The target was an esterase from Pseudomonadota. Its binding site was a mostly helical surface, where aromatic side chains lay among charged ones.

Target sequence: MAPLDSMDAYIAYAEKQAAFVSQVSLYTYIKTRAGTQWPKLFEDETYLKSMKMARWHIFGAAVADLSIYLGAMLVKRGAADARTAQDLSRQVIIRILSNYQQDDIPAKDFAEMTDEGLLRCDHADWTELAEGPAAFQPSADALIRWAPIADELKTLDEEIVRNSIHMRWINVRRDIKDNLVADAVIASA

The starting design was a 65-residue minibinder: MAPRIVFDLKNMDPDRVWLTVLPLADRLGEPVIVTIKSKTGKTKTYTLKKDDDDVLFEIFKDIFR

Structure prediction before any mutation:
């Protein structure tokens, strides 16, 4: 894959990965639980509204996870201090989410999702968040919380579903670790 | 001759469109010509191949941005 050697390159990569990880994880979970009748769920207007809320909240959490991970990796590699990591991580969230229409989620909910991600950047302990899946717990939490599946089933499914999205994040983290050029990202900022 | 499909966002819910597109090339086993017609009437056409995440992402942006 191409090097992640600028803020623009990282933001483009993060938007793509957040979109695929969030959408495929949500879609796969719904299909697994609904079985062969899953298309009928999307004919139900109430279910479709719940699906849209889930899509936005999981996507927003995934964007925030990747933004935090950038800041954490820049600190770990000695390319940024905590203030710079905070500033650049906030830019990732803002620049990705500002591209999206909001007519299928209440504006208040979209703003809360965005603000939650920004608050994470403002309070992050950057020295711990580059390790393993540490930065990626909130998107897994969002998937469990927002998936339009009965709470009793989600309790049974939690470990498997959480492991599934974490497996997707393993590949993403490996790609970032291998291709992030921290000093070049800082120079482009 | 590759299969062709048109999604008109004036008449179709974006999430239903996306959920149809996401597995489409895999289900058909061959490339698919996908046209997205925006709510303003503008059209964009893609050749979607199995495992082509870049084209899938361009379609995602066309649907949701």
């Amino acid at each position: 894959m191409a090097p992640l050697d600028s803020m623009d390159a990282y933001i483009a990569y993060a938007e793509k990965q957040a979109a695929f990880v969030s959408q495929v994880s949500l879609y796969t979970y719904i299909k697994t639980r609904a079985g062969t009748q899953w298309p009928k769920l999307f004919e139900d207007e109430t279910y479709l509204k719940s699906m849209k809320m889930a899509r936005w909240h999981i996507f927003g959490a995934a964007v925030a996870d990747l933004s935090i991970y950038l800041g954490a990796m820049l600190v770990k590699r000695g390319a940024a201090d905590a203030r710079t990591a905070q500033d650049l991580s906030r830019q990732v969230i803002i620049r990705i989410l500002s591209n999206y229409q909001q007519d299928d989620i209440p504006a208040k909910d979209f703003a809360e999702m965005t603000d939650e991600g920004l608050l994470r950047c403002d309070h992050a302990d950057w020295t711990e968040l580059a390790e393993g899946p540490a930065a990626f717990q909130p998107s897994a939490d969002a998937l469990i919380r927002w998936a339009p599946i009965a709470d009793e089933l989600k309790t049974l499914d939690e470990e498997i579903v959480r492991n599934s999205i974490h497996m997707r994040w393993i590949n993403v983290r490996r790609d970032i670790k291998d291709n992030l050029v921290a000093d070049a990202v800082i120079a482009s900022a | 001759m590759a299969p062709r499909i048109v999604f008109d966002l004036k008449n179709m819910d974006p999430d239903r469109v996306w959920l149809t597109v996401l597995p489409l090339a895999d289900r058909l086993g061959e490339p698919v010509i996908v046209t997205i017609k925006s709510k303003t009437g503008k059209t964009k056409t893609y050749t979607l191949k199995k495992d082509d995440d870049d084209v899938l992402f361009e379609i995602f942006k066309d649907i949701f941005r």

The binder's first helix faced target Tyr27, Phe42, Lys52 and Arg55, while its second ran past target Glu15, Lys16 and Phe20 toward Tyr100. Each variant made replacements in the best binder so far, called the parent. All structures and binding outcomes here were computed, and none was measured.

## Variant 1: The second helix and tail

F57Q/R65H was strongly disfavored by the calculation. Binder Phe57 had rested against target Glu15, Lys16, Ala19 and Phe20, and binder Arg65 had formed a salt bridge with that glutamate. The variant could not be placed reliably, perhaps because it gave up both aromatic packing and a charge pair.

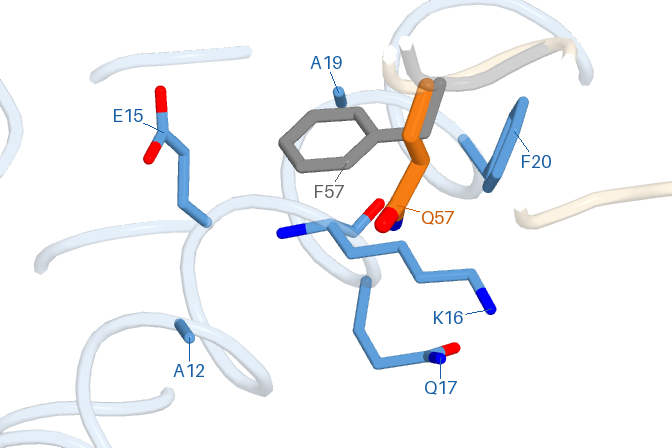
F57Q, laid onto the parent's pose near target Lys16 and Phe20, with the old side chain gray, the new one orange and target residues blue. These views use one predicted model apiece and draw its polar contacts as dashes; a bond that most other predictions lack is treated as absent in the text.

## Variant 2: Two aspartates

D13S/D54K underperformed badly in silico. Binder Asp13 and Asp54 had paired with target Lys52 and Lys16, respectively. No dependable pose emerged; removing one negative charge and reversing the other probably suited these lysines poorly.

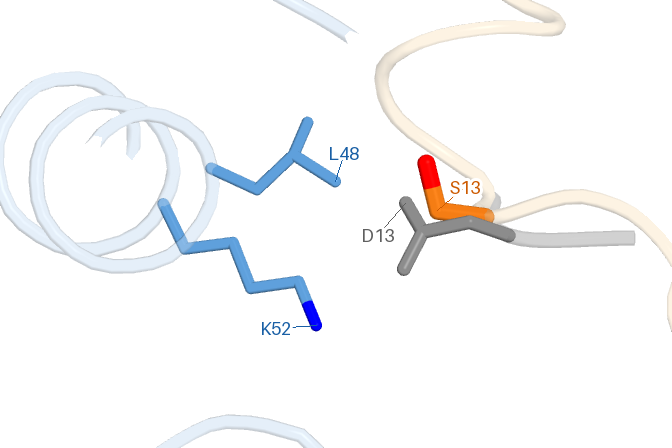
D13S beside target Leu48 and Lys52.

## Variant 3: The first helix

The predicted effect of R16A/W18H was negative. Binder Ala16 touched target Phe42 but lacked the arginine's hydrogen bond to its backbone. Binder His18 hydrogen-bonded to target Gln23, whereas the tryptophan had leaned on target Phe20. The new contacts apparently did not repay the losses.

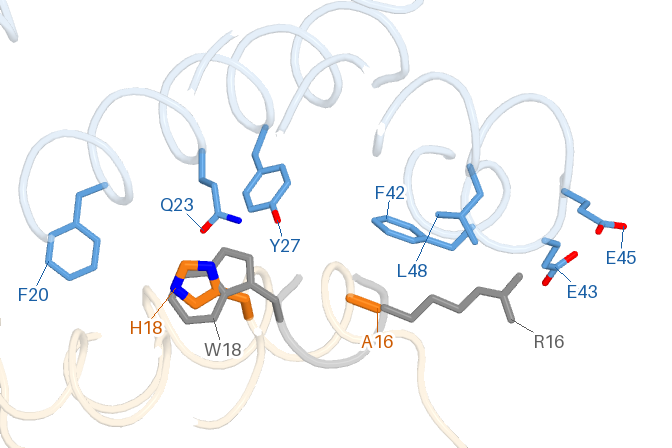
R16A/W18H near target Phe20, Gln23 and Phe42.

## Variant 4: Both helices

L22A/D53A/F57Q was predicted to diminish binding sharply. Binder Leu22 had covered target Tyr27, and binder Asp53 and Phe57 had met target Phe20. Reduced packing on these rings may explain why no convincing complex appeared.

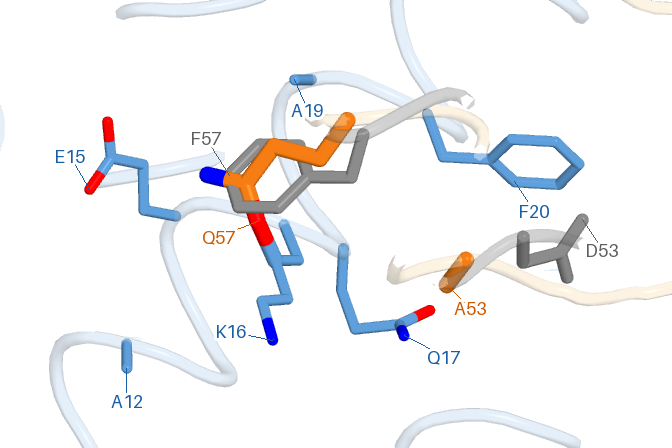
D53A/F57Q near target Lys16, Ala19 and Phe20.

## Variant 5: Positions 23 and 57

P23F/F57L outperformed the parent in silico and was carried forward. Binder Pro23 had lacked a steady partner, but Phe23 reached target Trp38 and Pro39, nonpolar surfaces that suit an aromatic ring. Binder Leu57 kept only target Lys16, and binder Trp18 shifted to target Gln23. The new ring plausibly helped, though it was not tested alone.

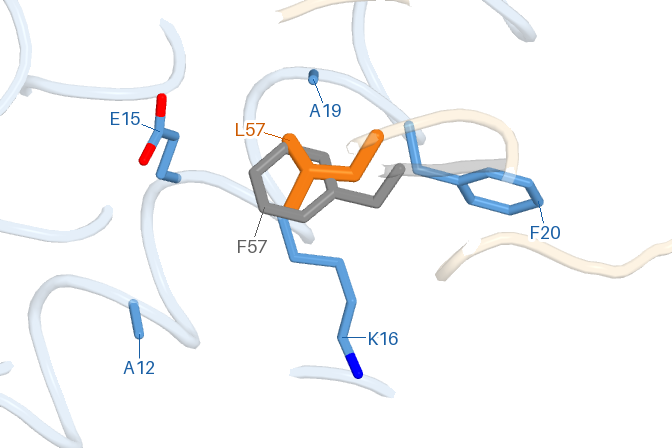
F57L beside target Glu15, Lys16 and Phe20.

## Variant 6: Position 16 and the tail

The calculation heavily disfavored R16V/F64A/R65Q. Binder Arg16 had touched target Leu48, binder Phe64 had lain against target Arg55 and Tyr100, and binder Arg65 had paired with target Glu15. The pose became uncertain, possibly through loss of the ring and salt bridge together.

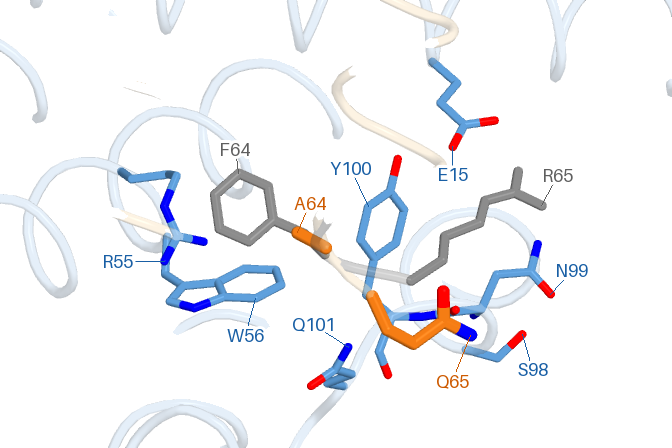
F64A/R65Q, laid onto the parent's pose near target Glu15, Arg55 and Tyr100.

## Variant 7: Positions 18 and 53

W18L/D53P had a large negative predicted effect. Binder Leu18 met target Tyr27 and could not supply the tryptophan's hydrogen bond to target Gln23. Binder Pro53 stayed on target Phe20, while binder Asp26 lost its hydrogen bond to target Tyr27, suggesting a disturbance along the first helix.

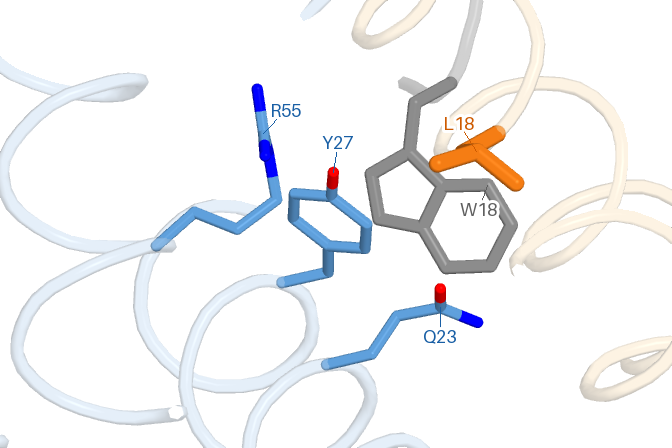
W18L among target Gln23, Tyr27 and Arg55.

## Variant 8: Positions 53 and 56

D53P/L56F was predicted to boost binding and became the parent. Binder Leu56 had made no lasting contact in the previous parent, whereas Phe56 spread over target Ala19, Phe20, Gln23 and Val24. Binder Pro53 touched target Lys16 and Phe20. The larger ring probably filled available space, although the proline may also have contributed.

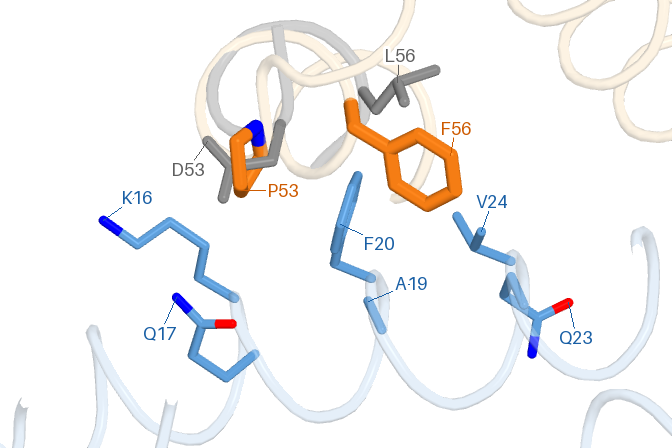
D53P/L56F against target Lys16, Ala19, Phe20 and Gln23.

## Variant 9: Positions 15 and 19

D15T/L19F underperformed in silico. Binder Asp15 had formed salt bridges with target Lys52 and Arg55; neutral Thr15 offered packing and a hydrogen bond instead. Binder Phe19 gained target Leu26 and Tyr27 but left target Trp38. The lost charge pairs may have outweighed the added packing.

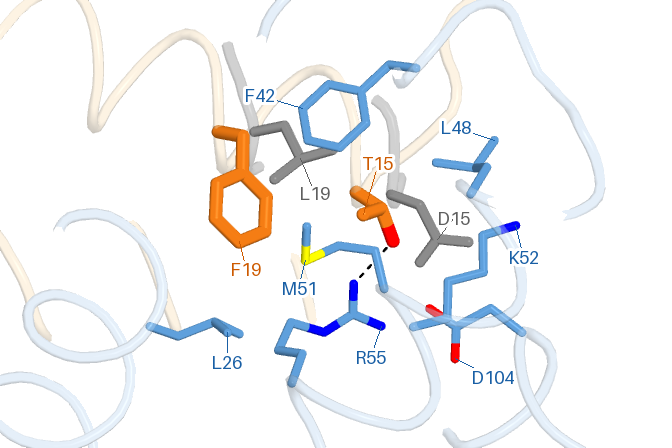
D15T/L19F near target Phe42, Lys52 and Arg55.

## Variant 10: Positions 16 and 19

R16K/L19F was disfavored by the calculation. Binder Lys16 kept the positive charge but lost the arginine's hydrogen bond to the target Phe42 backbone and its salt bridge with target Glu45. Binder Phe19 added target Leu26, Tyr27 and Ile30, so broader packing did not guarantee a better design.

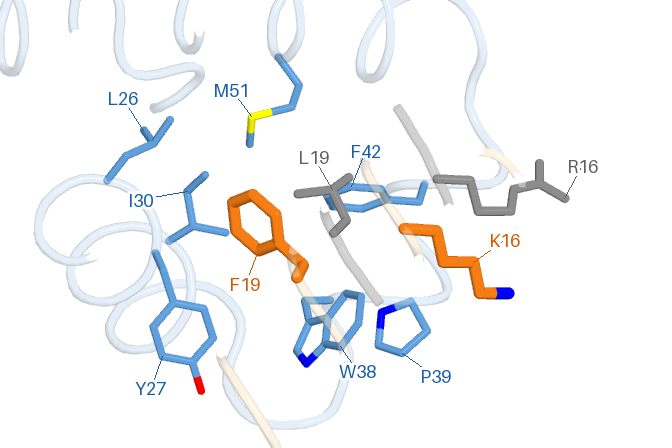
R16K/L19F near target Tyr27, Trp38 and Phe42.

## Variant 11: A loop and both helices

The calculation favored M12E/W18L/L57S, which became the parent. Binder position 12 had no steady partner before or after. Binder Leu18 stayed against target Gln23 without the hydrogen bond, and binder Ser57 kept target Lys16 but left Glu15. These contacts did not explain the gain. Still, W18L, earlier part of a strongly disfavored pair, was acceptable in this setting.

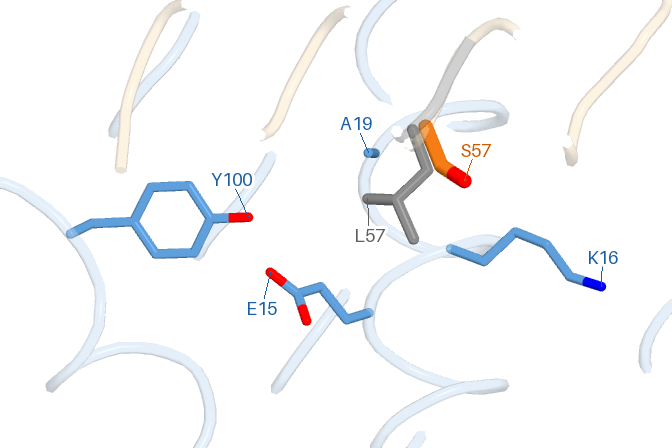
L57S beside target Glu15 and Lys16.

## Variant 12: Positions 19, 27 and 40

The predicted effect of L19F/R27E/T40S was neutral, so the parent stayed. Binder Leu19 had touched target Phe42 and Met51, and Phe19 extended to target Leu26, Tyr27, Ile30 and Trp38. Binder Glu27 replaced a like-charge approach to target Lys31 with a salt bridge, while binder Ser40 made no regular contact. Packing lost by binder Arg16 and Phe23 may have offset the gains.

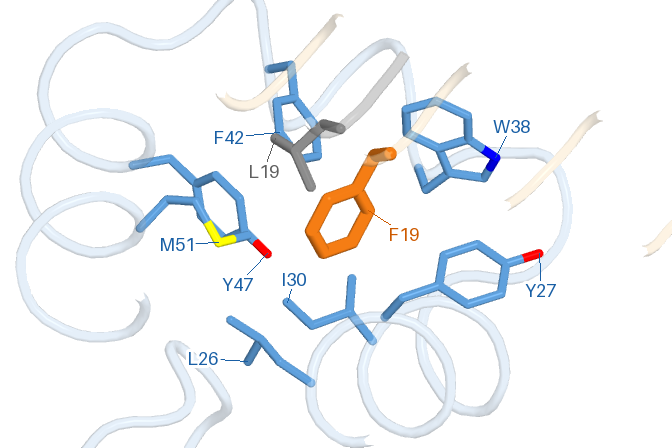
L19F among target Leu26, Ile30, Trp38 and Phe42.

## Variant 13: Positions 15 and 19 revisited

On this parent, D15T/L19F left predicted binding about unchanged and was not kept. Binder Thr15 hydrogen-bonded to target Arg55, and binder Phe19 again packed more widely. Here binder Asp15 had been salt-bridged only to target Arg55, which may explain why the same pair cost less than before.

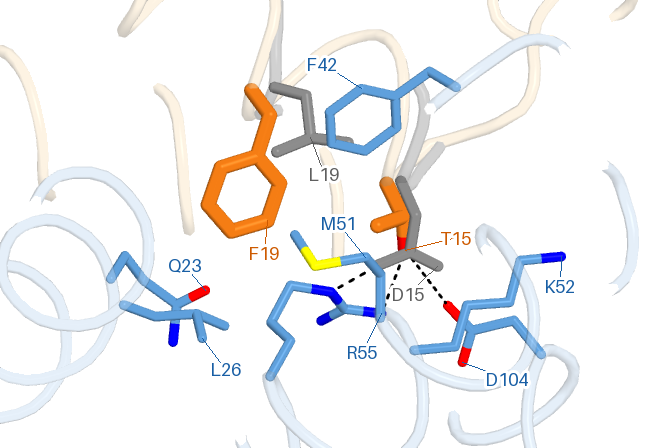
D15T/L19F near target Met51, Lys52 and Arg55.

## Variant 14: Positions 19 and 51

L19F/D51G roughly matched the parent in silico and did not replace it. Binder Phe19 reached toward target Ile30 and Trp38, but binder Arg16 and Leu22 lost packing on target Leu48 and Gln23, respectively, suggesting a trade. Binder position 51 only grazed the target with either residue.

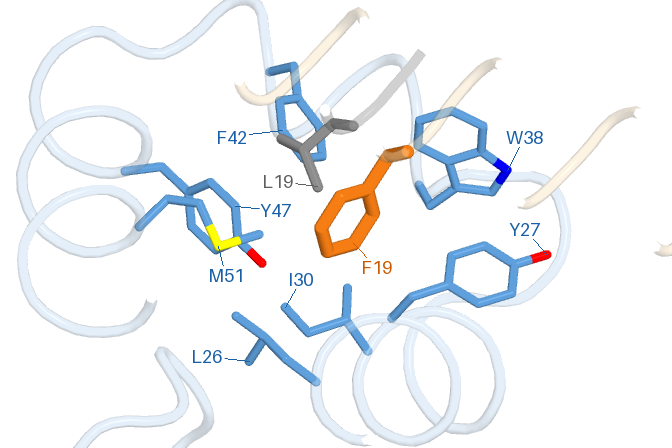
L19F beside target Tyr27, Ile30 and Met51.

## Variant 15: Positions 22 and 60

A steep drop in binding was predicted for L22R/F60M. Binder Leu22 had sat against target Gln23 and Tyr27, and binder Phe60 had nestled among target Ala19, Gln23, Arg55, Phe59 and Tyr100. No trustworthy arrangement was found. A charge at a packing position, a flexible chain in place of a ring, or both could have been responsible.

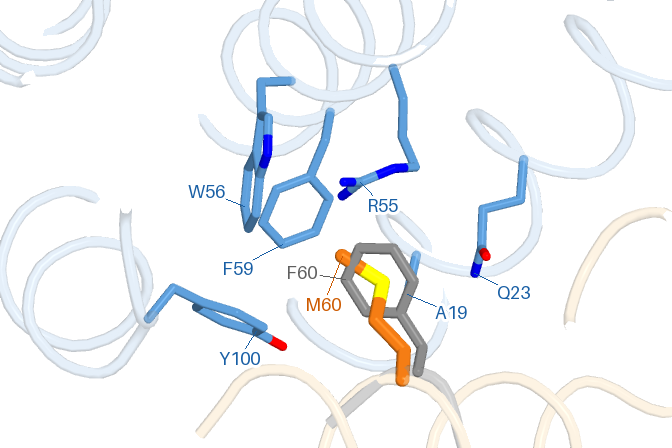
F60M among target Ala19, Gln23, Phe59 and Tyr100.

## Variant 16: Positions 20 and 51

T20S/D51G underperformed the parent in silico. Both binder positions merely brushed the target, before and after. Elsewhere, binder Leu22, Phe23 and Asp26 lost packing on target Gln23, Phe42 and Lys31, respectively, so the cost may have been indirect.

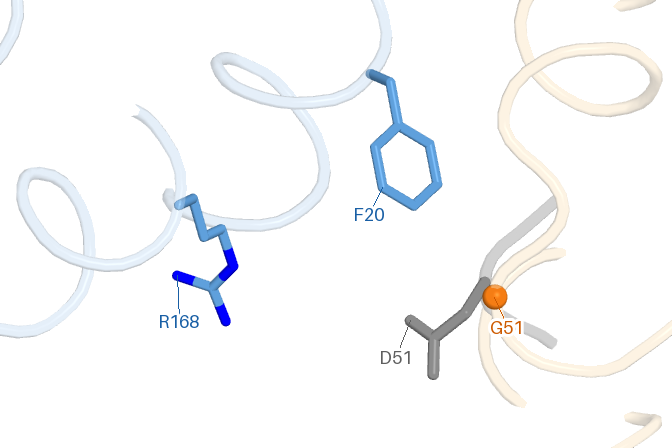
D51G near target Phe20 and Arg168.

## Variant 17: Positions 15 and 27

The calculation was indifferent to D15T/R27E, and the parent remained. Binder Thr15 exchanged a salt bridge with target Arg55 for a hydrogen bond, while binder Glu27 gained a salt bridge with target Lys31. The effects may have cancelled, or both may have been small.

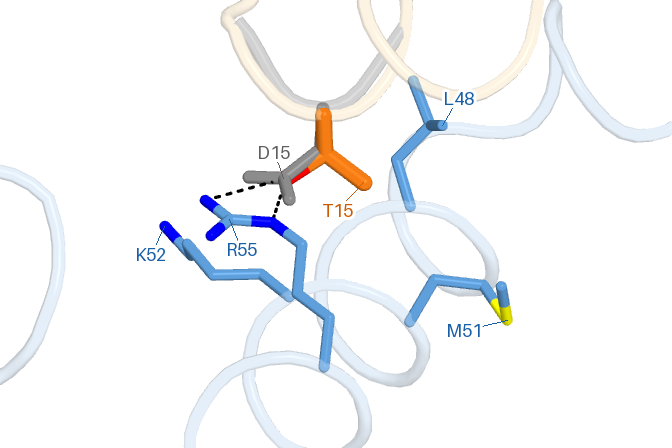
D15T beside target Met51, Lys52 and Arg55.

## Variant 18: Positions 19 and 47

L19F/T47I made little predicted difference and was not retained. Binder Phe19 gained target Tyr27, Ile30, Lys31 and Trp38 but left Met51, and binder Phe23 lost target Phe42, apparently another even trade. Binder position 47, on a strand, had no consistent target contact either way.

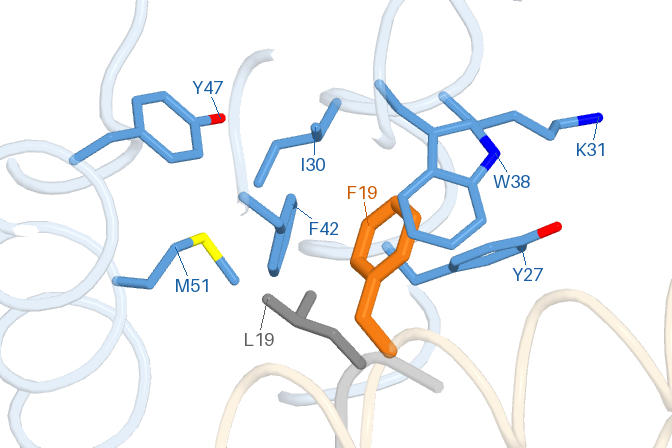
L19F among target Tyr27, Lys31, Trp38 and Phe42.

## The final design and the target's preferences

The best design was variant 11, which far outperformed the start in silico. It carried M12E/W18L/P23F/D53P/L56F/F57S, and its interface was predicted with confidence.

Final sequence: MAPRIVFDLKNEDPDRVLLTVLFLADRLGEPVIVTIKSKTGKTKTYTLKKDDPDVFSEIFKDIFR

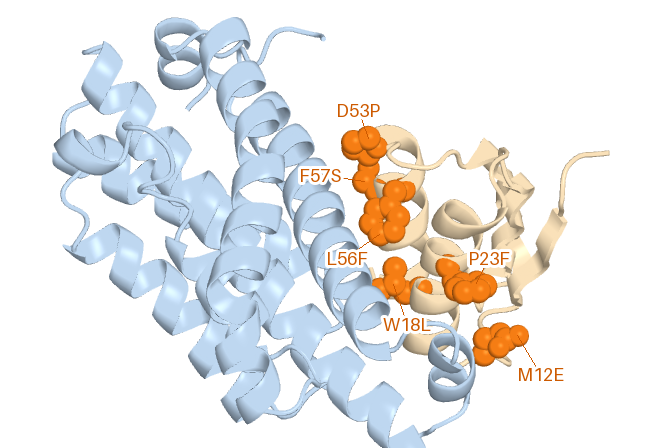
The final complex, with the target pale blue, the binder pale orange and side chains that differ from the start as orange spheres.

The predictions favored aromatic packing from both binder helices: Phe23 against target Trp38, Pro39 and Phe42; Phe56 against target Ala19, Phe20 and Gln23; and Phe60 and Phe64 against target Arg55 and Tyr100. Leucine sufficed at binder positions 18, 19 and 22. With Phe56 present, the binder accommodated proline at 53 and a small serine at 57.

Around this packing, the favored design matched the target's charges. Binder Asp15, Asp26 and Asp54 paired with target Arg55, Lys31 and Lys16, and binder Arg16 and Arg65 with target Glu43 and Glu15.

The predictions argued against variants that replaced binder Arg16 or Arg65, put a positive charge at 22 or 54, placed glutamine at 57, or removed the rings at 60 or 64. No variant with phenylalanine at 19 improved on its parent, despite wider contacts. Because replacements always came in groups, each of these single-position preferences remained an inference.